# Reading the interface between a nanobody and a bacterial short chain dehydrogenase

The surface this nanobody covers is a largely helical patch, with an adjoining loop, on a bacterial protein of the short chain dehydrogenase family. It mixes nonpolar side chains with charged and polar ones. All structures and binding effects described here are computed, and none has been measured.

Target sequence: MSKVILITGASSGMGLETAKLLAQEGHKVYAGARRIERMESLRSLGIIPVQMDVTNRENNQKIVDQIIADAGRIDVLINNAGFGLYGPVEDVPLDDAQYQFDVNLFGLAHLTQIVLPYMRQQKSGRIINTSSMGGKIYTPLGAWYHATKHALEGWSDCLRIETKPFNIQVVLVEPGGIKTEFGDVVGKQLQKYYDSSAYQKQMDPYLRMMADPKAMDNATEPIVLARVFVEAVNSKNPKRRYVKGSMAKPLMFIRKWLGDGTFEFIINRAFG

Starting nanobody: EVQLVESGGGLVQAGGSLRLSCVASGIDISDHILAWYRQPPGNERDWVATILLKLKAYADSVKGRFTVSRDNAKNTLYLQMNSLEPEDTATYYCWDQRAKIWGQGTLVTVSS

Here is the predicted structure of the unmutated complex.
């Protein structure tokens, strides 16, 4: 069954792979990215690139209006745009922390607000939110990022209950460790603070981990997560949550069933 | 062809010093995550040190004794090893995370 799908954060990684797989299945895919001109080749795959910044409310409205004018409906919204902000709570400027929330929570919330009336009228729809294992567990230096993903978990759970009477499902995808440019990004973020920070010793394990050949070899390929998103789109009765990727299930199990004390013991040994 | 070549290993008495070099060819390593690992005889490779731009991190067993550095003009990674102990005996390897390559290794033997 062909569906009209909007996916944000589709310029690289699992978002791009998801867009490609869904288009291969015959879905009408609108792929949101900040720079549209480099996405023209995706049109040959049946993907419609749209210039999109989820923090820009006028832009969000224009894109949804375009999709409705073009396709008459939106069947699936995949809220995948996001990024990780790492640094000690003490060192990270609050404006940067606010921007982390603007992207990872408020931007997708606004886009969801715009799309929901159409899905209610259709009496069908699906909202798929990219969370993280970081929405259930926590690590040092990731406080702002984990805060946004924990918030997204609760926000999505509330929304799922609210939208069920309108035949709208809300699904969380909780990735673990994925092969990405994560190490380079986190390293550059930590460099801003390293020389002046009281938390240098806690940064050292991140540097070791980023240089670990086996950790990078064991990281999950984006296509593996893309297949999870495809399952979430196509399933008649989707799970509330899909957990996939390196370390996700073991760490989430430990925190949930063995408690915060045991979890922190393990984290302190890995990051201590 | 992209490769890393270590040198500077050898036999040294406990308390001595050595400086290891890792020369990169075919790539510019100036903004790469680079690391030193060591493999003691009959054991697995152990992390020693990492460098990224100005950031440097060390294993607890070598802190205060070893210093990692980089000379971008020579495209070379260094490991200055001071106050060497017999437990430091190992083959030392450099690793470039972005290129996903190892050097061939250089043997360091520390005698009593």
């Amino acid at each position: 069954m062909s569906k009209v799908i909007l996916i944000t954060g589709a310029s690289s990684g699992m978002g791009l792979e998801t867009a490609k797989l869904l288009a291969q299945e015959g879905h009408k895919v609108y792929a949101g990215a900040r720079r549209i001109e480099r996405m023209e080749s995706l049109r040959s795959l049946g993907i419609i690139p749209v210039q999109m910044d989820v923090t820009n409310r006028e832009n969000n409205q224009k894109i949804v209006d375009q999709i409705i004018a073009d396709a008459g409906r939106i069947d699936v919204l995949i809220n995948n745009a996001g990024f990780g902000l790492y640094g000690p709570v003490e060192d990270v400027p609050l404006d940067d922390a606010q921007y982390q929330f603007d992207v990872n929570l408020f931007g997708l919330a606004h886009l969801t607000q715009i799309v929901l009336p159409y899905m209610r009228q259709q009496k069908s729809g699906r909202i798929i939110n990219t969370s993280s294992m970081g929405g259930k567990i926590y690590t040092p230096l990731g406080a702002w990022y984990h805060a946004t993903k924990h918030a997204l978990e609760g926000w999505s759970d509330c929304l799922r209950i609210e939208t069920k009477p309108f035949n709208i499902q809300v699904v969380l995808v909780e990735p673990g460790g994925i092969k990405t440019e994560f190490g380079d990004v986190v390293g550059k973020q930590l460099q801003k603070y390293y020389d002046s920070s009281a938390y240098q010793k806690q940064m050292d394990p991140y540097l070791r981990m980023m240089a670990d050949p086996k950790a990078m070899d064991n990281a999950t390929e984006p296509i593996v997560l893309a297949r999870v998103f495809v399952e979430a789109v196509n399933s008649k009765n989707p799970k509330r949550r899909y957990v996939k990727g390196s370390m996700a299930k073991p760490l989430m199990f430990i925190r949930k069933w063995l408690g915060d004390g045991t979890f922190e013991f393990i984290i302190n040994r890995a990051f201590g | 062809e992209v490769q890393l070549v270590e040198s500077g290993g050898g036999l040294v008495q406990a308390g001595g010093s050595l400086r290891l070099s890792c020369v990169a060819s075919g790539i510019d390593i100036s903004d790469h995550i680079l690391a030193w690992y060591r493999q003691p005889p009959g054991n697995e490779r152990d992390w020693v040190a990492t460098i990224l731009l100005k950031l440097k991190a060390y294993a607890d067993s070598v802190k205060g004794r070893f210093t990692v550095s980089r000379d971008n003009a020579k495209n070379t990674l260094y490991l200055q090893m001071n106050s060497l102990e017999p437990e430091d005996t190992a083959t030392y390897y450099c690793w470039d995370q972005r290129a996903k390559i190892w050097g061939q290794g250089t043997l360091v033997t520390v005698s009593s």

Residues are numbered sequentially along each chain, without an antibody numbering scheme. In the starting model, the binder's CDR2 lies along the target's Q191, Y194, D204 and L207, while CDR1, CDR3 and framework residues meet D184 and the stretch from R208 to P213. Each candidate carries substitutions in the binder and is compared with the parent sequence, the best design up to that point.

## 1. T50→V + L55→R

Q: What happens when CDR2 receives T50→V + L55→R?

A: Predicted affinity is lower, and the parent sequence stays. In the parent, T50 rests on the target's L207 and A211, and L55 on Q191, Y194 and L207. The candidate cannot be placed reliably, so its contacts are unknown. Valine removes a hydroxyl and arginine brings charge to a mostly nonpolar spot; either could be responsible.

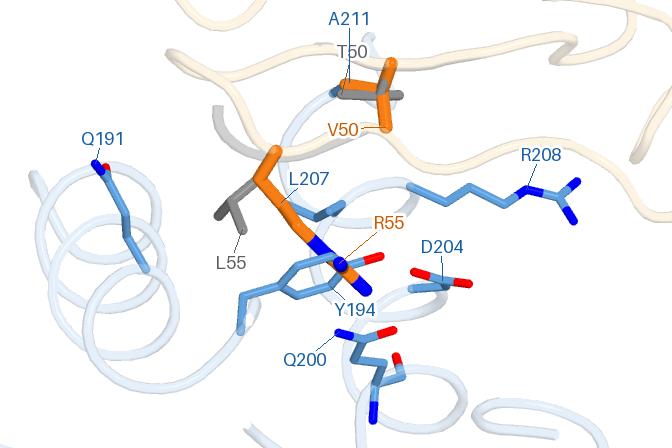
T50→V + L55→R, laid onto the parent's pose near target Q191, Y194, L207 and A211, with old side chains gray, new ones orange and target residues blue. The close-ups each come from a single predicted structure, whose polar contacts are dashed; the text follows the consensus of the predictions, so the two can differ.

## 2. L53→H

Q: How does L53→H, also in CDR2, compare?

A: This candidate is inferior by the score and is set aside. L53 leans on the target's Q191, and no dependable model shows where histidine would go. A flat, polar ring may cover the glutamine's carbon chain less well than leucine does.

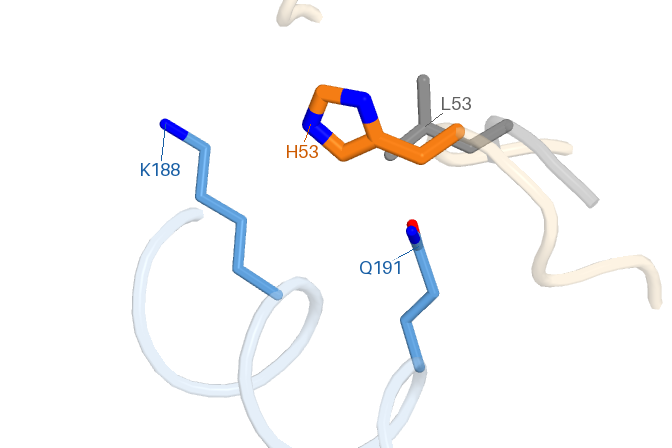
L53→H beside target K188 and Q191.

## 3. A57→P + R98→L

Q: What follows from A57→P in CDR2 + R98→L in CDR3?

A: Predicted affinity is much lower, so neither is kept. A57 sits against the target's D204 and L207, and R98 forms a salt bridge with D184. The new binding geometry is uncertain. Leucine cannot make that bridge and proline constrains the backbone, but their effects cannot be separated here.

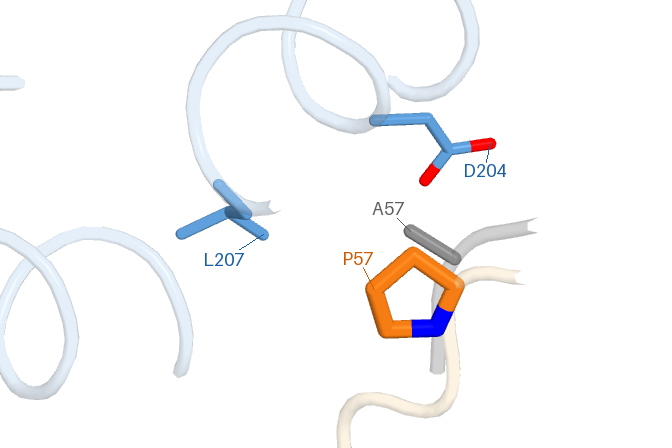
A57→P near target D204 and L207.

## 4. W95→M + Q97→W

Q: How does CDR3 respond to W95→M + Q97→W?

A: The pair is far inferior by the score and is dropped. W95 hydrogen-bonds to the backbone of target A211 and lies against P213, while Q97 only grazes D184, M210 and M216. No trustworthy arrangement emerges for the candidate. Methionine lacks tryptophan's ring and hydrogen-bond donor, and the new bulk at 97 might also interfere.

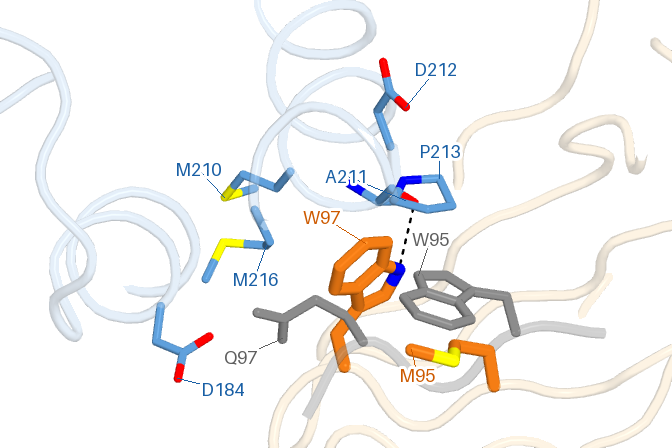
W95→M + Q97→W near target D184, M210, A211, P213 and M216.

## 5. T50→S

Q: What does T50→S do on its own?

A: It gives lower predicted affinity, leaving the parent sequence in place. Serine keeps threonine's hydroxyl but lacks its methyl group. Although the candidate's position is unresolved, that methyl plausibly helps fill the space against the target's L207 and A211.

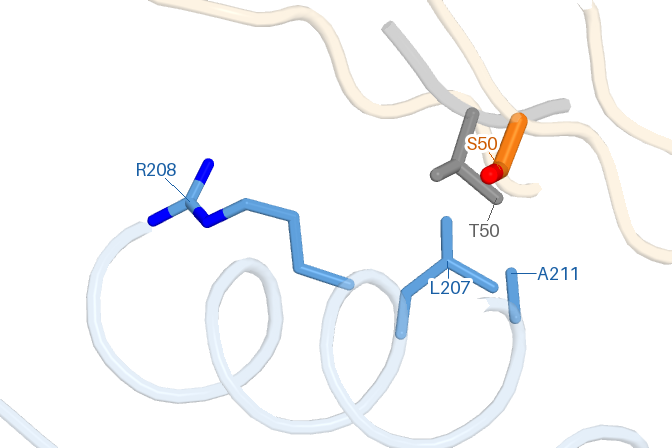
T50→S near target L207, R208 and A211.

## 6. A57→Y

Q: What is the effect of A57→Y?

A: By the score, tyrosine is inferior, and alanine stays. Even the short side chain of A57 reaches the target's D204 and L207, so a large ring may lack room. With no reliable model of this complex, crowding remains an inference.

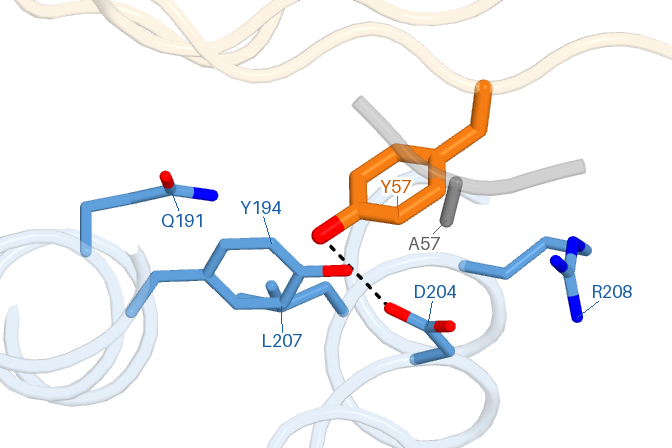
A57→Y among target Y194, D204, L207 and R208.

## 7. W95→L

Q: How does the single substitution W95→L fare?

A: Predicted affinity is far lower, and W95 is retained. The candidate has no well-defined placement, but this time the loss belongs to position 95 alone. Like methionine in candidate 4, leucine is nonpolar yet cannot donate a side-chain hydrogen bond to target A211 or lay a ring on P213. Hydrophobicity alone appears insufficient.

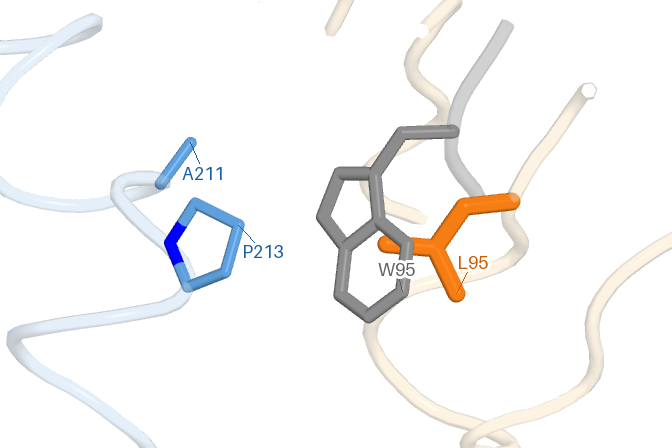
W95→L beside target A211 and P213.

## 8. L55→N

Q: What comes of L55→N?

A: The result is much inferior by the score and is not carried forward. Asparagine is close to leucine in size, but presents a polar amide where leucine meets the target's Q191, Y194 and L207. Its own contacts cannot be established. The likely cost is lost nonpolar packing.

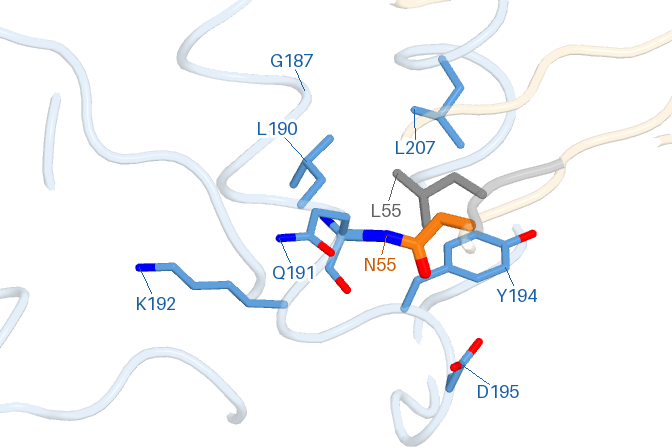
L55→N near target Q191, Y194 and L207.

## 9. L55→M

Q: What comes of L55→M?

A: Predicted affinity is higher, and this candidate becomes the parent sequence. Methionine keeps leucine's contacts with the target's Q191, Y194 and L207 and adds L190. Its longer, unbranched side chain seems to reach further into the patch while remaining nonpolar, unlike arginine or asparagine.

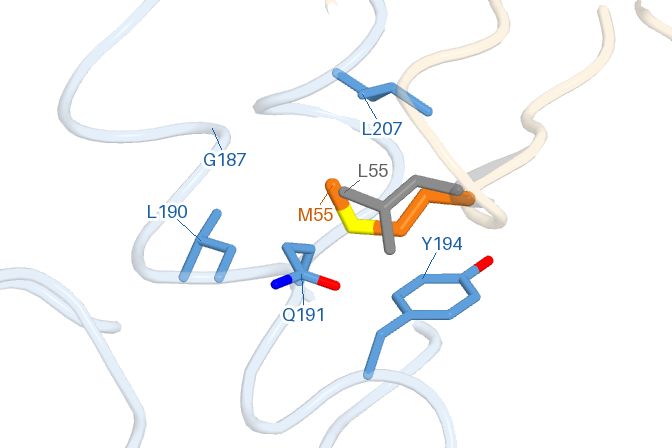
L55→M among target L190, Q191, Y194 and L207.

## 10. I33→M + A57→N

Q: How does the design take I33→M in CDR1 + A57→N in CDR2?

A: The candidate has much lower predicted affinity, so the parent sequence stands. I33 normally meets the target's M210 and A211, and A57 meets D204 and L207. The model gives no firm picture of either replacement. Asparagine may crowd position 57, as suspected for tyrosine, but methionine could share the blame.

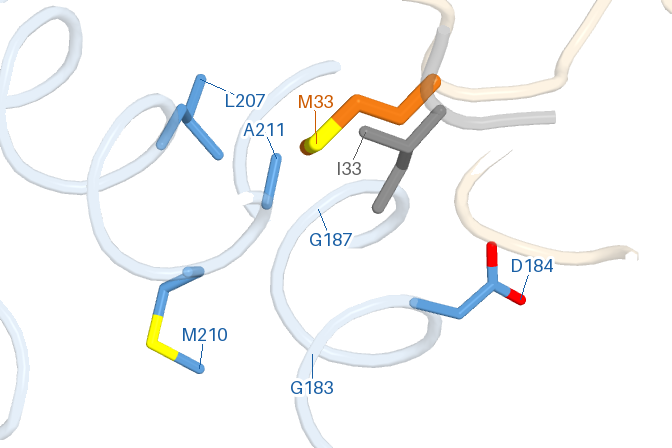
I33→M near target L207, M210 and A211.

## 11. I33→L

Q: What changes with I33→L?

A: Predicted affinity is essentially unchanged, and the parent sequence keeps I33. Leucine touches the same target residues, M210 and A211, and elsewhere the binder's M55 picks up G187. This spot apparently accepts either branched nonpolar side chain.

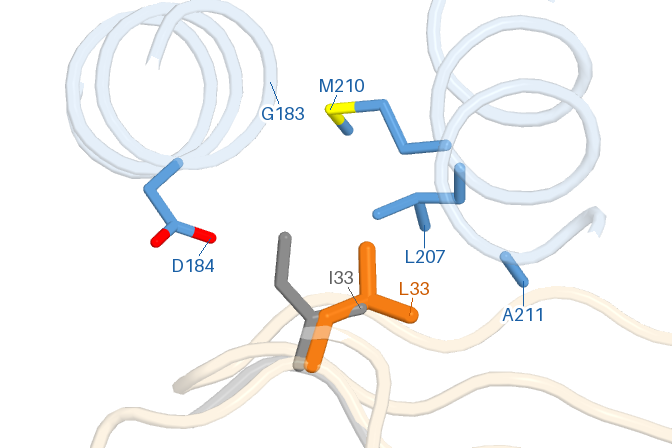
I33→L beside target M210 and A211.

## 12. M55→V

Q: Where does M55→V leave the design?

A: It is far inferior by the score, and methionine remains. M55 spans the target's L190, Q191, Y194 and L207, whereas the valine candidate cannot be positioned with assurance. Valine is nonpolar but short and branched next to the backbone, so it probably cannot cover that span. Reach seems to matter alongside polarity.

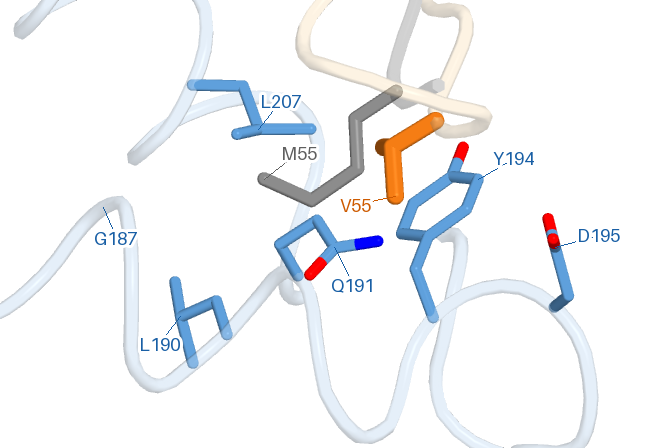
M55→V near target L190, Q191, Y194 and L207.

## 13. T50→I + R98→H

Q: What is the outcome of T50→I + R98→H?

A: Predicted affinity is much lower, and both are discarded. Isoleucine keeps the target's L207 and A211 and adds R208, while the binder's Q97 settles against M210. Histidine touches and hydrogen-bonds to target D184, but arginine's salt bridge is gone, along with its like-charge proximity to target K188. Losing the bridge may outweigh the added contacts, though isoleucine's bulk could also be at fault.

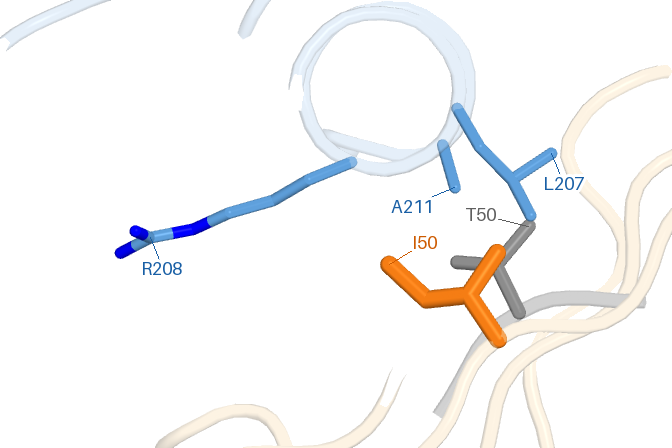
T50→I near target L207, R208 and A211.

## 14. K54→H + M55→L

Q: What does K54→H + M55→L do in CDR2?

A: By the score this pair is far inferior, so the parent sequence is unchanged. K54 only brushes the target's D195, whereas histidine hydrogen-bonds to it and rests on Q191. Leucine at 55 gives up target L190. Elsewhere, the binder's T50 loses L207, and K56 loses its backbone hydrogen bond to Y194. Candidate 9 already favors methionine over leucine, but the larger gap here suggests that histidine may also unsettle the loop.

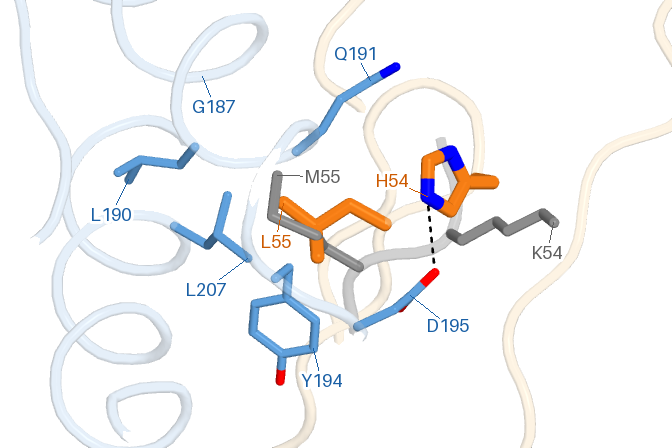
K54→H + M55→L near target L190, Q191, Y194, D195 and L207.

## 15. L52→F + K56→T

Q: What does L52→F + K56→T do in CDR2?

A: The candidate is superior by the score, and both substitutions enter the parent sequence. L52 touches the target's G187 and L207; phenylalanine keeps G187 and trades L207 for D184 and K188. Threonine preserves the hydrogen bond to target Y194, which uses the binder's backbone. The binder's M55 gains G187, while its D31 loses a salt bridge with K188. Glycine leaves an open spot on the helix that may suit a flat ring, but neither substitution is tested alone.

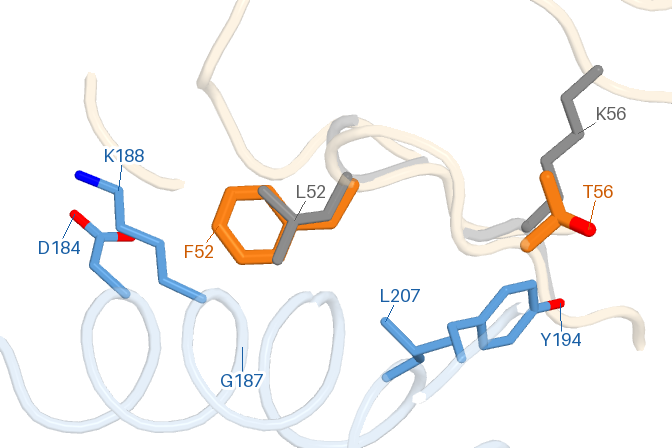
L52→F + K56→T near target D184, G187, K188, Y194 and L207.

## 16. I33→L + F52→L

Q: How does I33→L + F52→L compare?

A: Predicted affinity is lower, and the parent sequence is retained. L33 still meets the target's M210 and A211. Leucine at 52 regains L207 but loses D184 and K188. Since I33→L makes little difference in candidate 11, the missing ring is the likelier cause, although that earlier comparison uses a different parent.

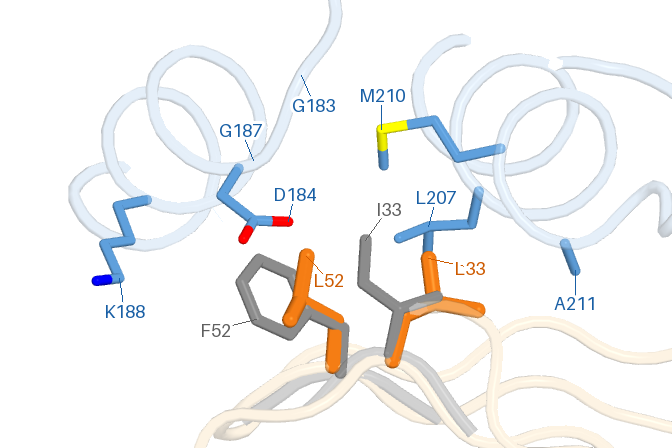
I33→L + F52→L near target D184, G187, K188, M210 and A211.

## What this target wants from a binder

The best design overall is candidate 15, which differs from the start by L52→F + L55→M + K56→T. Its predicted affinity is much higher than the starting nanobody's, and its interface is modelled with moderate confidence.

Final nanobody: EVQLVESGGGLVQAGGSLRLSCVASGIDISDHILAWYRQPPGNERDWVATIFLKMTAYADSVKGRFTVSRDNAKNTLYLQMNSLEPEDTATYYCWDQRAKIWGQGTLVTVSS

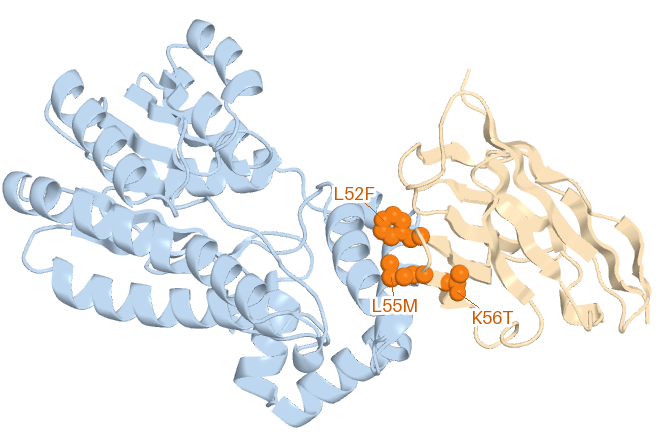
The final complex, with the target pale blue, the binder pale orange and the side chains that differ from the start as orange spheres.

Along the helices, the predictions favor a long, flexible, nonpolar side chain at binder position 55, where methionine covers the target's G187, L190, Q191, Y194 and L207. They also appear to favor an aromatic ring at 52, over D184, G187 and K188. Leucine is preferred to histidine at 53, threonine to serine at 50, and small alanine to tyrosine at 57. Position 33 accepts isoleucine or leucine, and 56 contributes through its backbone.

At the target's A211 and P213, the predictions favor W95, which offers both a ring and a hydrogen-bond donor. The framework residues Y37 and W102 support this site and W47 rests on target R208, though none of these is varied. Binder R98 and K54 form salt bridges with target D184 and D195 in the final model. Keeping them looks prudent, although each is replaced only alongside another substitution.

The predictions disfavor short or polar residues at 55, bulk at 57 and giving up tryptophan at 95. They also caution against judging a substitution by its added contacts, since a candidate can touch new target residues and still have lower predicted affinity.